A nanobody against a DUF3175 domain-containing protein

The surface our nanobody covers is mostly helical. It offers small threonine and alanine side chains, an arginine, and a stretch carrying an aspartate, a valine, a tryptophan and a glutamine. It belongs to a DUF3175 domain-containing protein from Comamonadaceae. None of these binders has been made or tested, so every structure and outcome is a prediction.

The target: MTDTELTFTTALARVKFPPRCSCLKFVDSMVWFSQTRRGKQLTPAQSKYLASCVIRFQRQINANLVERARKELERLKAAEQGGGGAA

The starting nanobody: QVQLQESGGGLVQAGSSLRLACAATGSGVSDLLMGWYRQAPGKQRGMVAIILNSGSTLYADSVKGRFTISRDNAKNTVYLQMNSLKPEDTATYYCHAFTPDDGSNPVRVYYYWGQGTQVTVSS

Modelled complex:
């Protein structure tokens, strides 16, 4: 988990989620990961979903951090599509 | 600034119970993610339990079913109820907290540690 992903995770852990929101279970697992898995990286899918959760709950999150999440999501999507081109 | 103060440690016999408390004081304490770590002599500090603002609780496998973490938001205090204590639970128990600093640019995560409270479990 990168320092950016740790910051996203920690901010999301303060969010009040709707009941049974899928982000709640995901954020719980990311908090545990951040505190127990030193030097381990998230999958690209996890990194994208983490950033998208920050954007989704932007009204409860610092605006500068939300902007970082938008930029991170754009970079992750671009990295995938760059790999998926005409080969 | 945040300060964490632990209490409730002591010397007990195996099979006994103890309840640890950690009071958080300072600015932003209602936003803290809080939990407990422990460290036995000669070992690395290890995660015991975390409680989230959602009320979700997460535990190390070695304490599941015996330890319960809870939080009193009005007092900004986190508790660790430790039942069926074993000699292997002997350690210094540290209150741990973390939160993003909303006032920073860039936003970054801060970590806080208590001074620790000793728990000793004898046979």
């Amino acid at each position: 988990m990168t320092d950016t992903e740790l910051t996203f995770t920690t901010a999301l852990a303060r969010v009040k989620f709707p009941p049974r929101c899928s982000c709640l279970k995901f954020v719980d697992s990311m908090v545990w990961f951040s505190q127990t898995r030193r030097g381990k990286q998230l999958t690209p899918a996890q990194s994208k979903y983490l950033a998208s959760c920050v954007i989704r709950f932007q009204r409860q999150i610092n605006a500068n951090l939300v902007e970082r999440a938008r930029k991170e999501l754009e970079r992750l999507k671009a990295a995938e599509q760059g790999g998926g081109g005409a080969a | 600034q945040v300060q964490l103060q632990e209490s409730g440690g002591g010397l007990v016999q195996a099979g006994s119970s103890l309840r640890l408390a950690c009071a958080a004081t300072g600015s932003g304490v209602s936003d803290l993610l809080m939990g407990w770590y422990r460290q036995a002599p000669g070992k690395q500090r290890g995660m015991v339990a975390i409680i989230l603002n959602s009320g979700s609780t997460l535990y190390a496998d070695s304490v599941k079913g015996r330890f319960t973490i809870s939080r009193d938001n009005a007092k900004n205090t986190v508790y660790l109820q430790m039942n069926s204590l074993k000699p292997e639970d002997t350690a210094t128990y540290y209150c741990h907290a973390f939160t993003p600093d909303d006032g920073s640019n860039p936003v970054r995560v801060y970590y806080y540690w208590g001074q620790g409270t000793q728990v000793t479990v004898s046979s």

We number each chain sequentially, without an antibody scheme. At the start, the binder's CDR3 lies along target L6, T7, T10 and R14, while CDR2 and the framework cover target D28, V31, W32 and Q35. Substitutions are always in the binder, and each mutant is built on the running best.

1. We begin with N53→P/N105→D. In CDR2, N53 rests against target R14; in CDR3, N105 grazes target N64. The predicted interaction gains a great deal of strength, and this becomes the running best. P53 keeps the R14 contact and binder L52 reaches target A13, although D105 has no steady partner and binder V107 loses its backbone hydrogen bond to target R68. Proline may stiffen CDR2 in a useful shape, but we cannot separate the two substitutions.

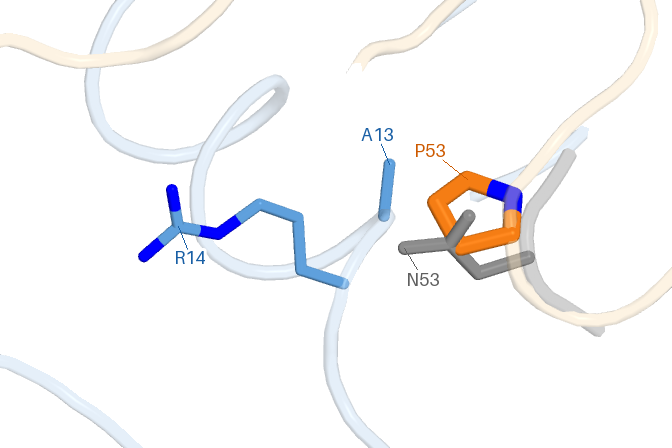
N53→P beside target A13 and R14, with the old side chain gray, the new one orange and target residues blue. Dashes in these pictures mark polar contacts in a single prediction; a bond that most other predictions lack is treated as absent in the text.

2. In S54→N/V107→L, S54 of CDR2 brushes target A13 and L24, and V107 packs against target T7 and L65. For predicted binding, the pair is detrimental. N54 makes only glancing contacts, while L107 shifts to target T4 and R68 and forms a backbone hydrogen bond with T7. The larger side chain may fit its old place poorly.

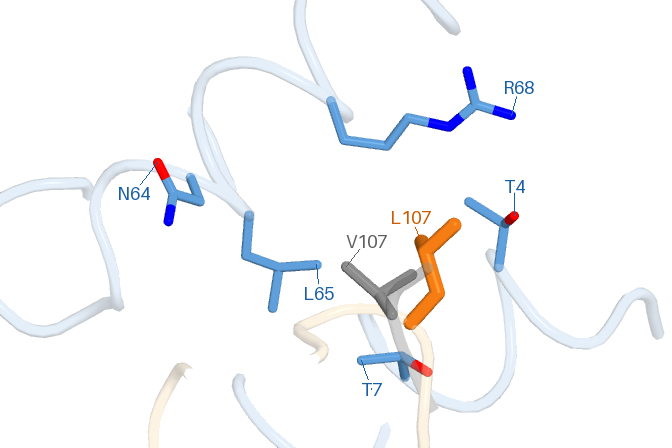
V107→L with target T4, T7, L65 and R68.

3. Next is L33→N/P100→L. L33 in CDR1 touches target T10, A13 and V31, and P100 in CDR3 touches target T10, A11 and R14. This binder is predicted to bind more strongly and becomes the running best. N33 hardly makes contact, but L100 keeps proline's partners and adds T7. Binder Y111 now packs against and hydrogen-bonds to target Q35, and V107 regains its R68 bond. Leucine's longer reach is a plausible cause, though untested alone.

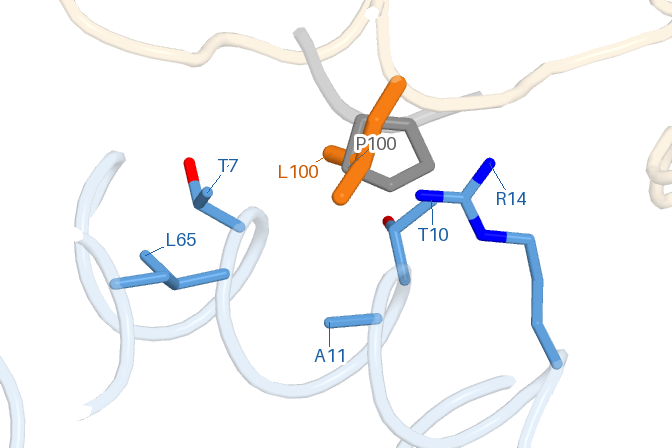
P100→L with target T7, T10, A11 and R14.

4. L52→V/Y111→R changes a CDR2 leucine on target A13 and V31, and the CDR3 tyrosine on target Q35. In the prediction, the mutant ranks alongside the running best, which we keep. V52 holds both contacts, while R111 only skims target L6 and Q35. A smaller hydrophobe seems sufficient at 52, and the tyrosine's bond appears dispensable here.

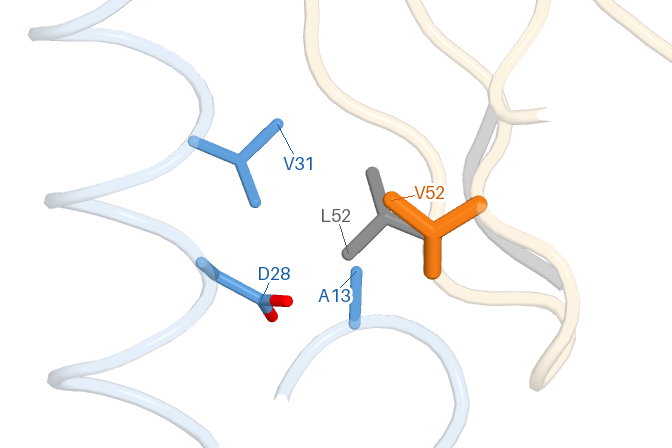
L52→V with target A13, D28 and V31.

5. Consider L58→N/L100→F. L58 in CDR2 covers target D28, V31 and W32, and L100 covers target T7, T10, A11 and R14. In the prediction, this binder falls far short of the running best. It adopts a different pose, with F100 on target F26, S29, M30 and F33 and N58 barely reaching Q35. Lost hydrophobic cover at 58, excess bulk at 100, or both could be responsible.

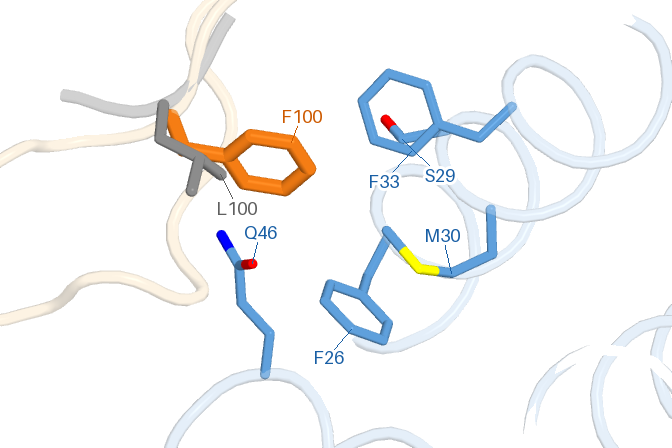
L100→F with target F26, S29, M30 and F33, the two binders overlaid.

6. D102→Y/V109→L replaces two CDR3 residues: D102, salt-bridged to target R14, and V109, lying on target L6, T7 and T10. The mutant is predicted to bind less strongly. Y102 settles against target N62, and L109 retains only T10. Losing the charge pair and the valine's fit seems to outweigh small gains elsewhere.

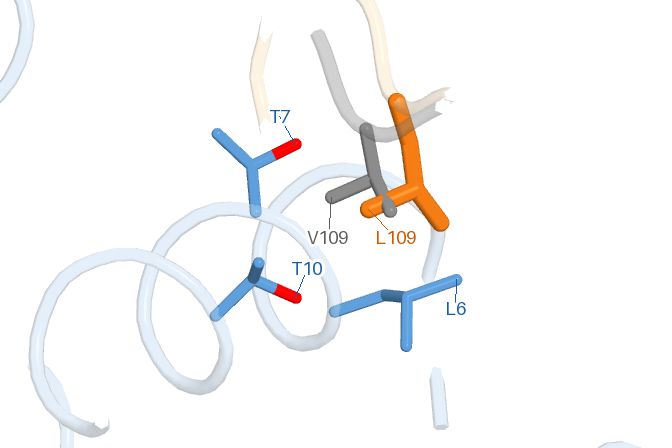
V109→L with target L6, T7 and T10.

7. In S54→N/S56→R, both in CDR2, S54 grazes target A13 and S56 hydrogen-bonds to target D28. The modelled interaction keeps about the same strength, and the running best stays. N54 bonds to the backbone of target A13 and V15, while R56 lies on target L24 and forms a salt bridge with D28. Exposed polar contacts may gain little because they compete with water.

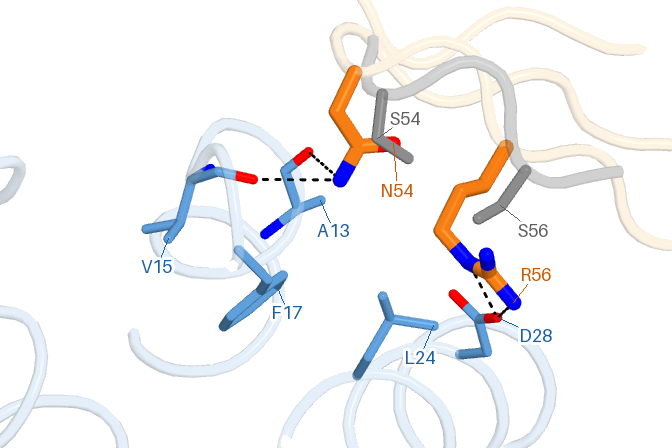
S54→N/S56→R with target A13, V15, L24 and D28.

8. T99→I/Y111→E alters CDR3, where T99 lightly touches target T10 and R14 and Y111 holds target Q35. For predicted binding, this is severely detrimental. No reliable pose emerges, so we have no contacts to explain the loss.

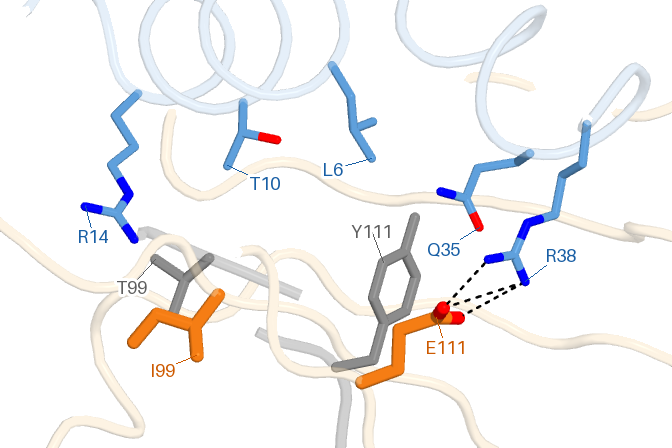
T99→I/Y111→E with target L6, T10, R14, Q35 and R38.

9. Now take D31→N/Y59→N. D31 in CDR1 rests on target R14, and Y59 in CDR2 brushes target W32. This binder is expected to bind far more weakly. Both asparagines barely touch those partners, and such modest changes hardly explain the drop. Removing negative charge near R14 may matter, or the tyrosine may support the binder's own structure.

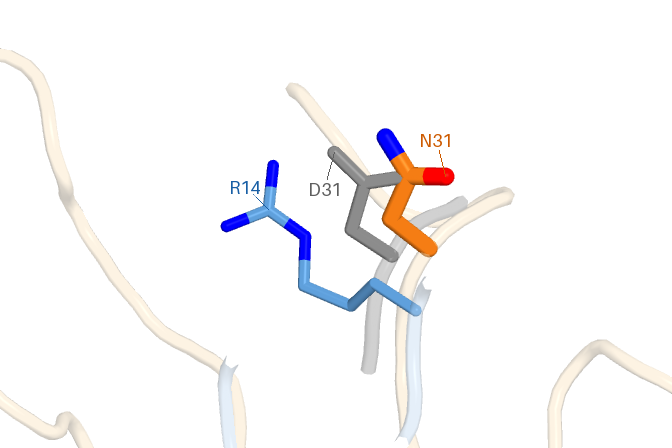
D31→N beside target R14.

10. In F98→L/Y111→Q, F98 of CDR3 packs against target T10 and Q35, and Y111 also meets Q35. The mutant is expected to rank below the running best. L98 makes only light contact, Q111 has no steady partner, and framework Y37 loses its bond to the Q35 backbone. Removing both rings probably leaves this patch less well filled.

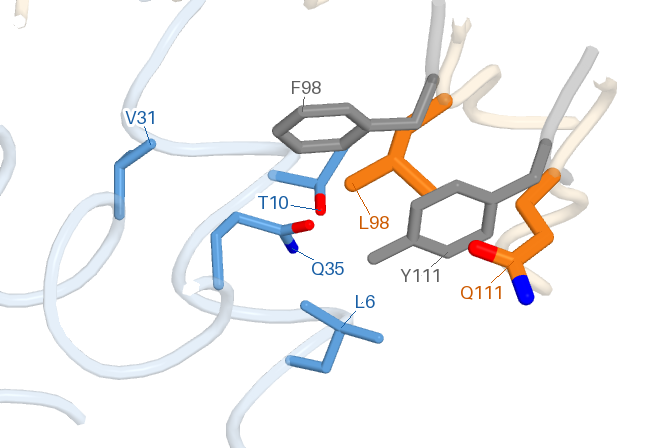
F98→L/Y111→Q with target L6, T10, V31 and Q35.

11. D31→I/Y111→N revisits the residues on target R14 and Q35, respectively. As modelled, this binder underperforms the running best by a wide margin. Neither replacement keeps a steady contact, and binder Y37, I50 and L52 each lose one too. Both mutants lacking D31 fare badly, which suggests its charge helps, though each carries a second substitution.

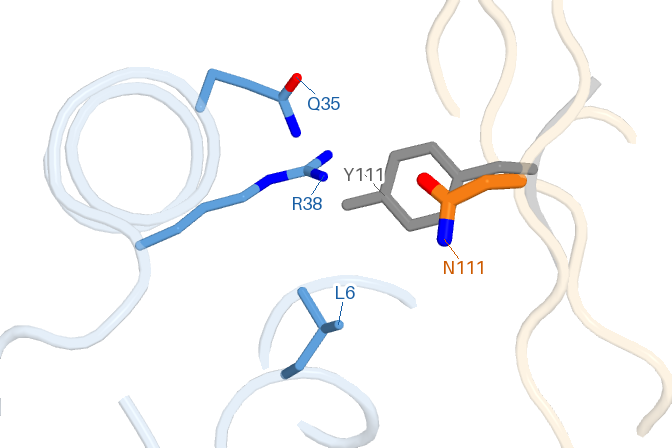
Y111→N with target L6, Q35 and R38.

12. S56→I/Y111→P replaces the hydrogen-bonding partners of target D28 and Q35. The mutant is predicted to bind far less strongly. Its pose is uncertain, so we can only note that neither new side chain can hydrogen-bond and that proline may distort CDR3.

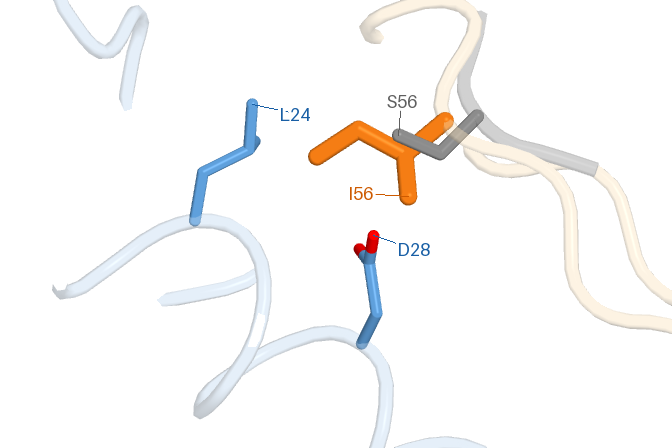
S56→I with target L24 and D28.

13. L58→F/Y111→A changes the leucine on target D28, V31 and W32 and the tyrosine on target Q35. The predicted interaction loses much of its strength. F58 misses V31, A111 has no steady contact, and binder S56 loses its D28 bond. The ring may disturb CDR2's seating, while alanine may leave a gap.

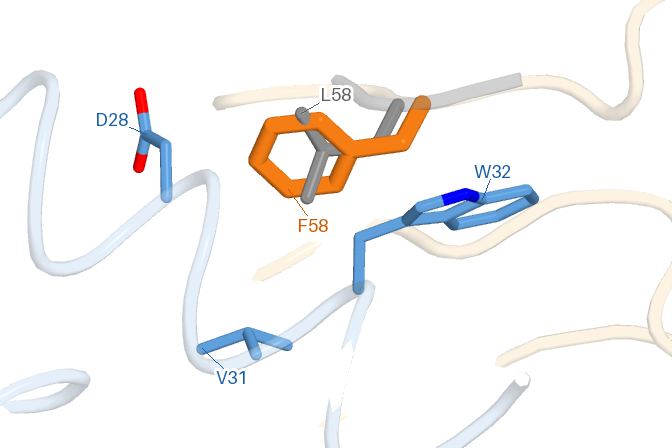
L58→F with target D28, V31 and W32.

14. In S56→A/V107→T, S56 bonds to target D28 and the backbone of V107 bonds to target R68. For computed binding, the pair is strongly detrimental. There is no dependable pose to inspect. Threonine could keep a backbone bond, whereas alanine lacks serine's hydroxyl, so we tentatively suspect position 56.

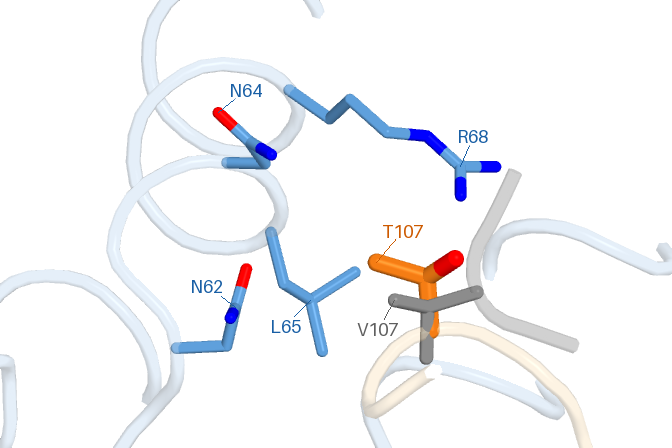
V107→T with target N62, N64, L65 and R68.

15. L100→S/V109→P changes two hydrophobes that together cover target L6, T7, T10, A11 and R14. This binder is predicted to bind much more weakly. It finds no convincing placement; serine may offer too little packing surface, and proline may bend the loop.

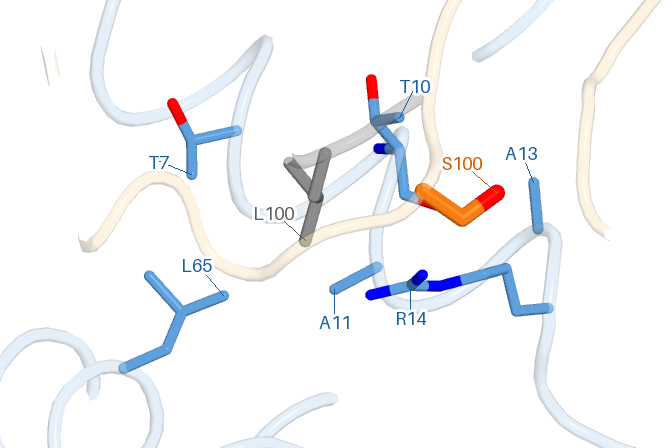
L100→S with target T7, T10, A11 and R14, the two binders overlaid.

16. In N33→I/V107→G, N33 skims target T10 and A13, and V107 makes its backbone bond to target R68. As computed, the mutant ranks level with the running best, which stays. I33 packs against T10 and A13, and the G107 backbone bonds to target T7, but binder L58, V109 and Y111 each shed a contact. Gains and losses may cancel.

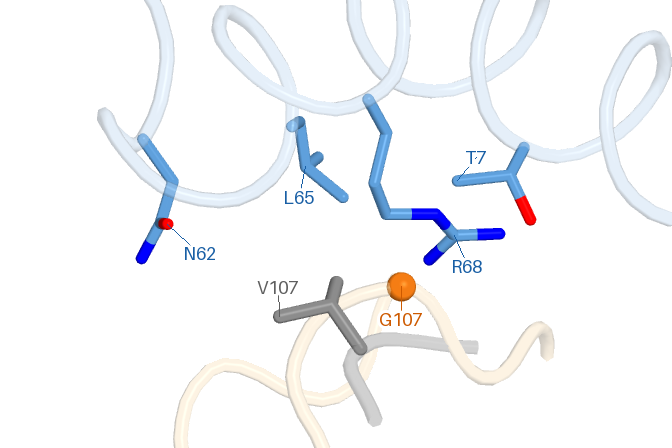
V107→G with target T7, N62, L65 and R68.

17. S56→R/F98→Y changes the serine bonded to target D28 and the ring on target T10 and Q35. In the model, this binder performs much like the running best and does not replace it. R56 forms a salt bridge with D28 and packs against target F17 and L24, while Y98 keeps both contacts. Each seems to preserve the old residue's role.

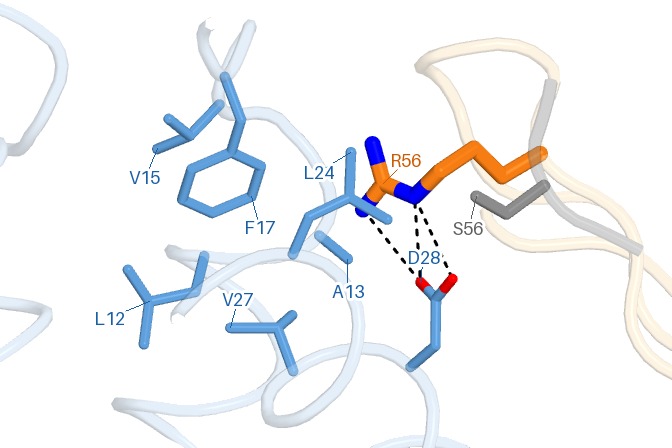
S56→R with target F17, L24 and D28.

The best design overall is mutant 3, carrying L33→N/N53→P/P100→L/N105→D. It is predicted to bind far better than the start, with a confidently modelled interface.

Its sequence: QVQLQESGGGLVQAGSSLRLACAATGSGVSDLNMGWYRQAPGKQRGMVAIILPSGSTLYADSVKGRFTISRDNAKNTVYLQMNSLKPEDTATYYCHAFTLDDGSDPVRVYYYWGQGTQVTVSS

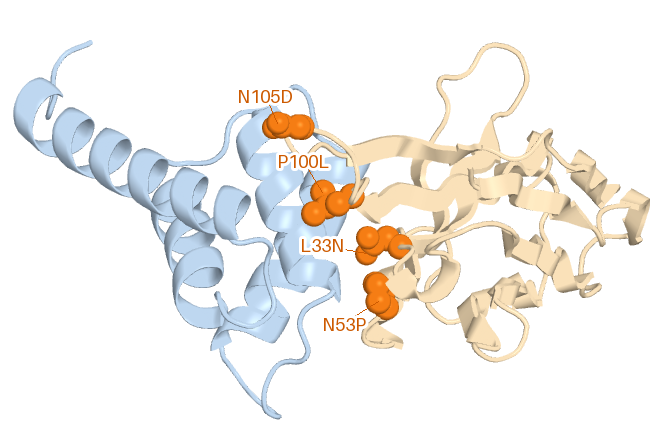
The final complex, with the target pale blue, the binder pale orange and side chains that differ from the start as orange spheres.

So what does this target want? Our substitutions come in pairs, so each lesson is an inference. The predictions favor medium-sized hydrophobes on the helical surface: binder L100 and V109 around target T7 and T10, leucine or valine at 52 on target A13 and V31, and L58 on target V31 and W32. They favor binder P53, D31 and D102 around target R14, and a hydrogen-bond donor at 56, serine or arginine, facing target D28.

Target Q35 is held by binder Y37, H96, Y111 and an aromatic ring at 98, with framework M47 alongside. Arginine is tolerated at 111, and positions 33 and 54 seem to allow some variety. The predictions disfavor mutants that remove the acids near R14, put phenylalanine at 58 or 100, make 56 nonpolar, introduce proline at 109 or 111, or give 111 a small or acidic side chain.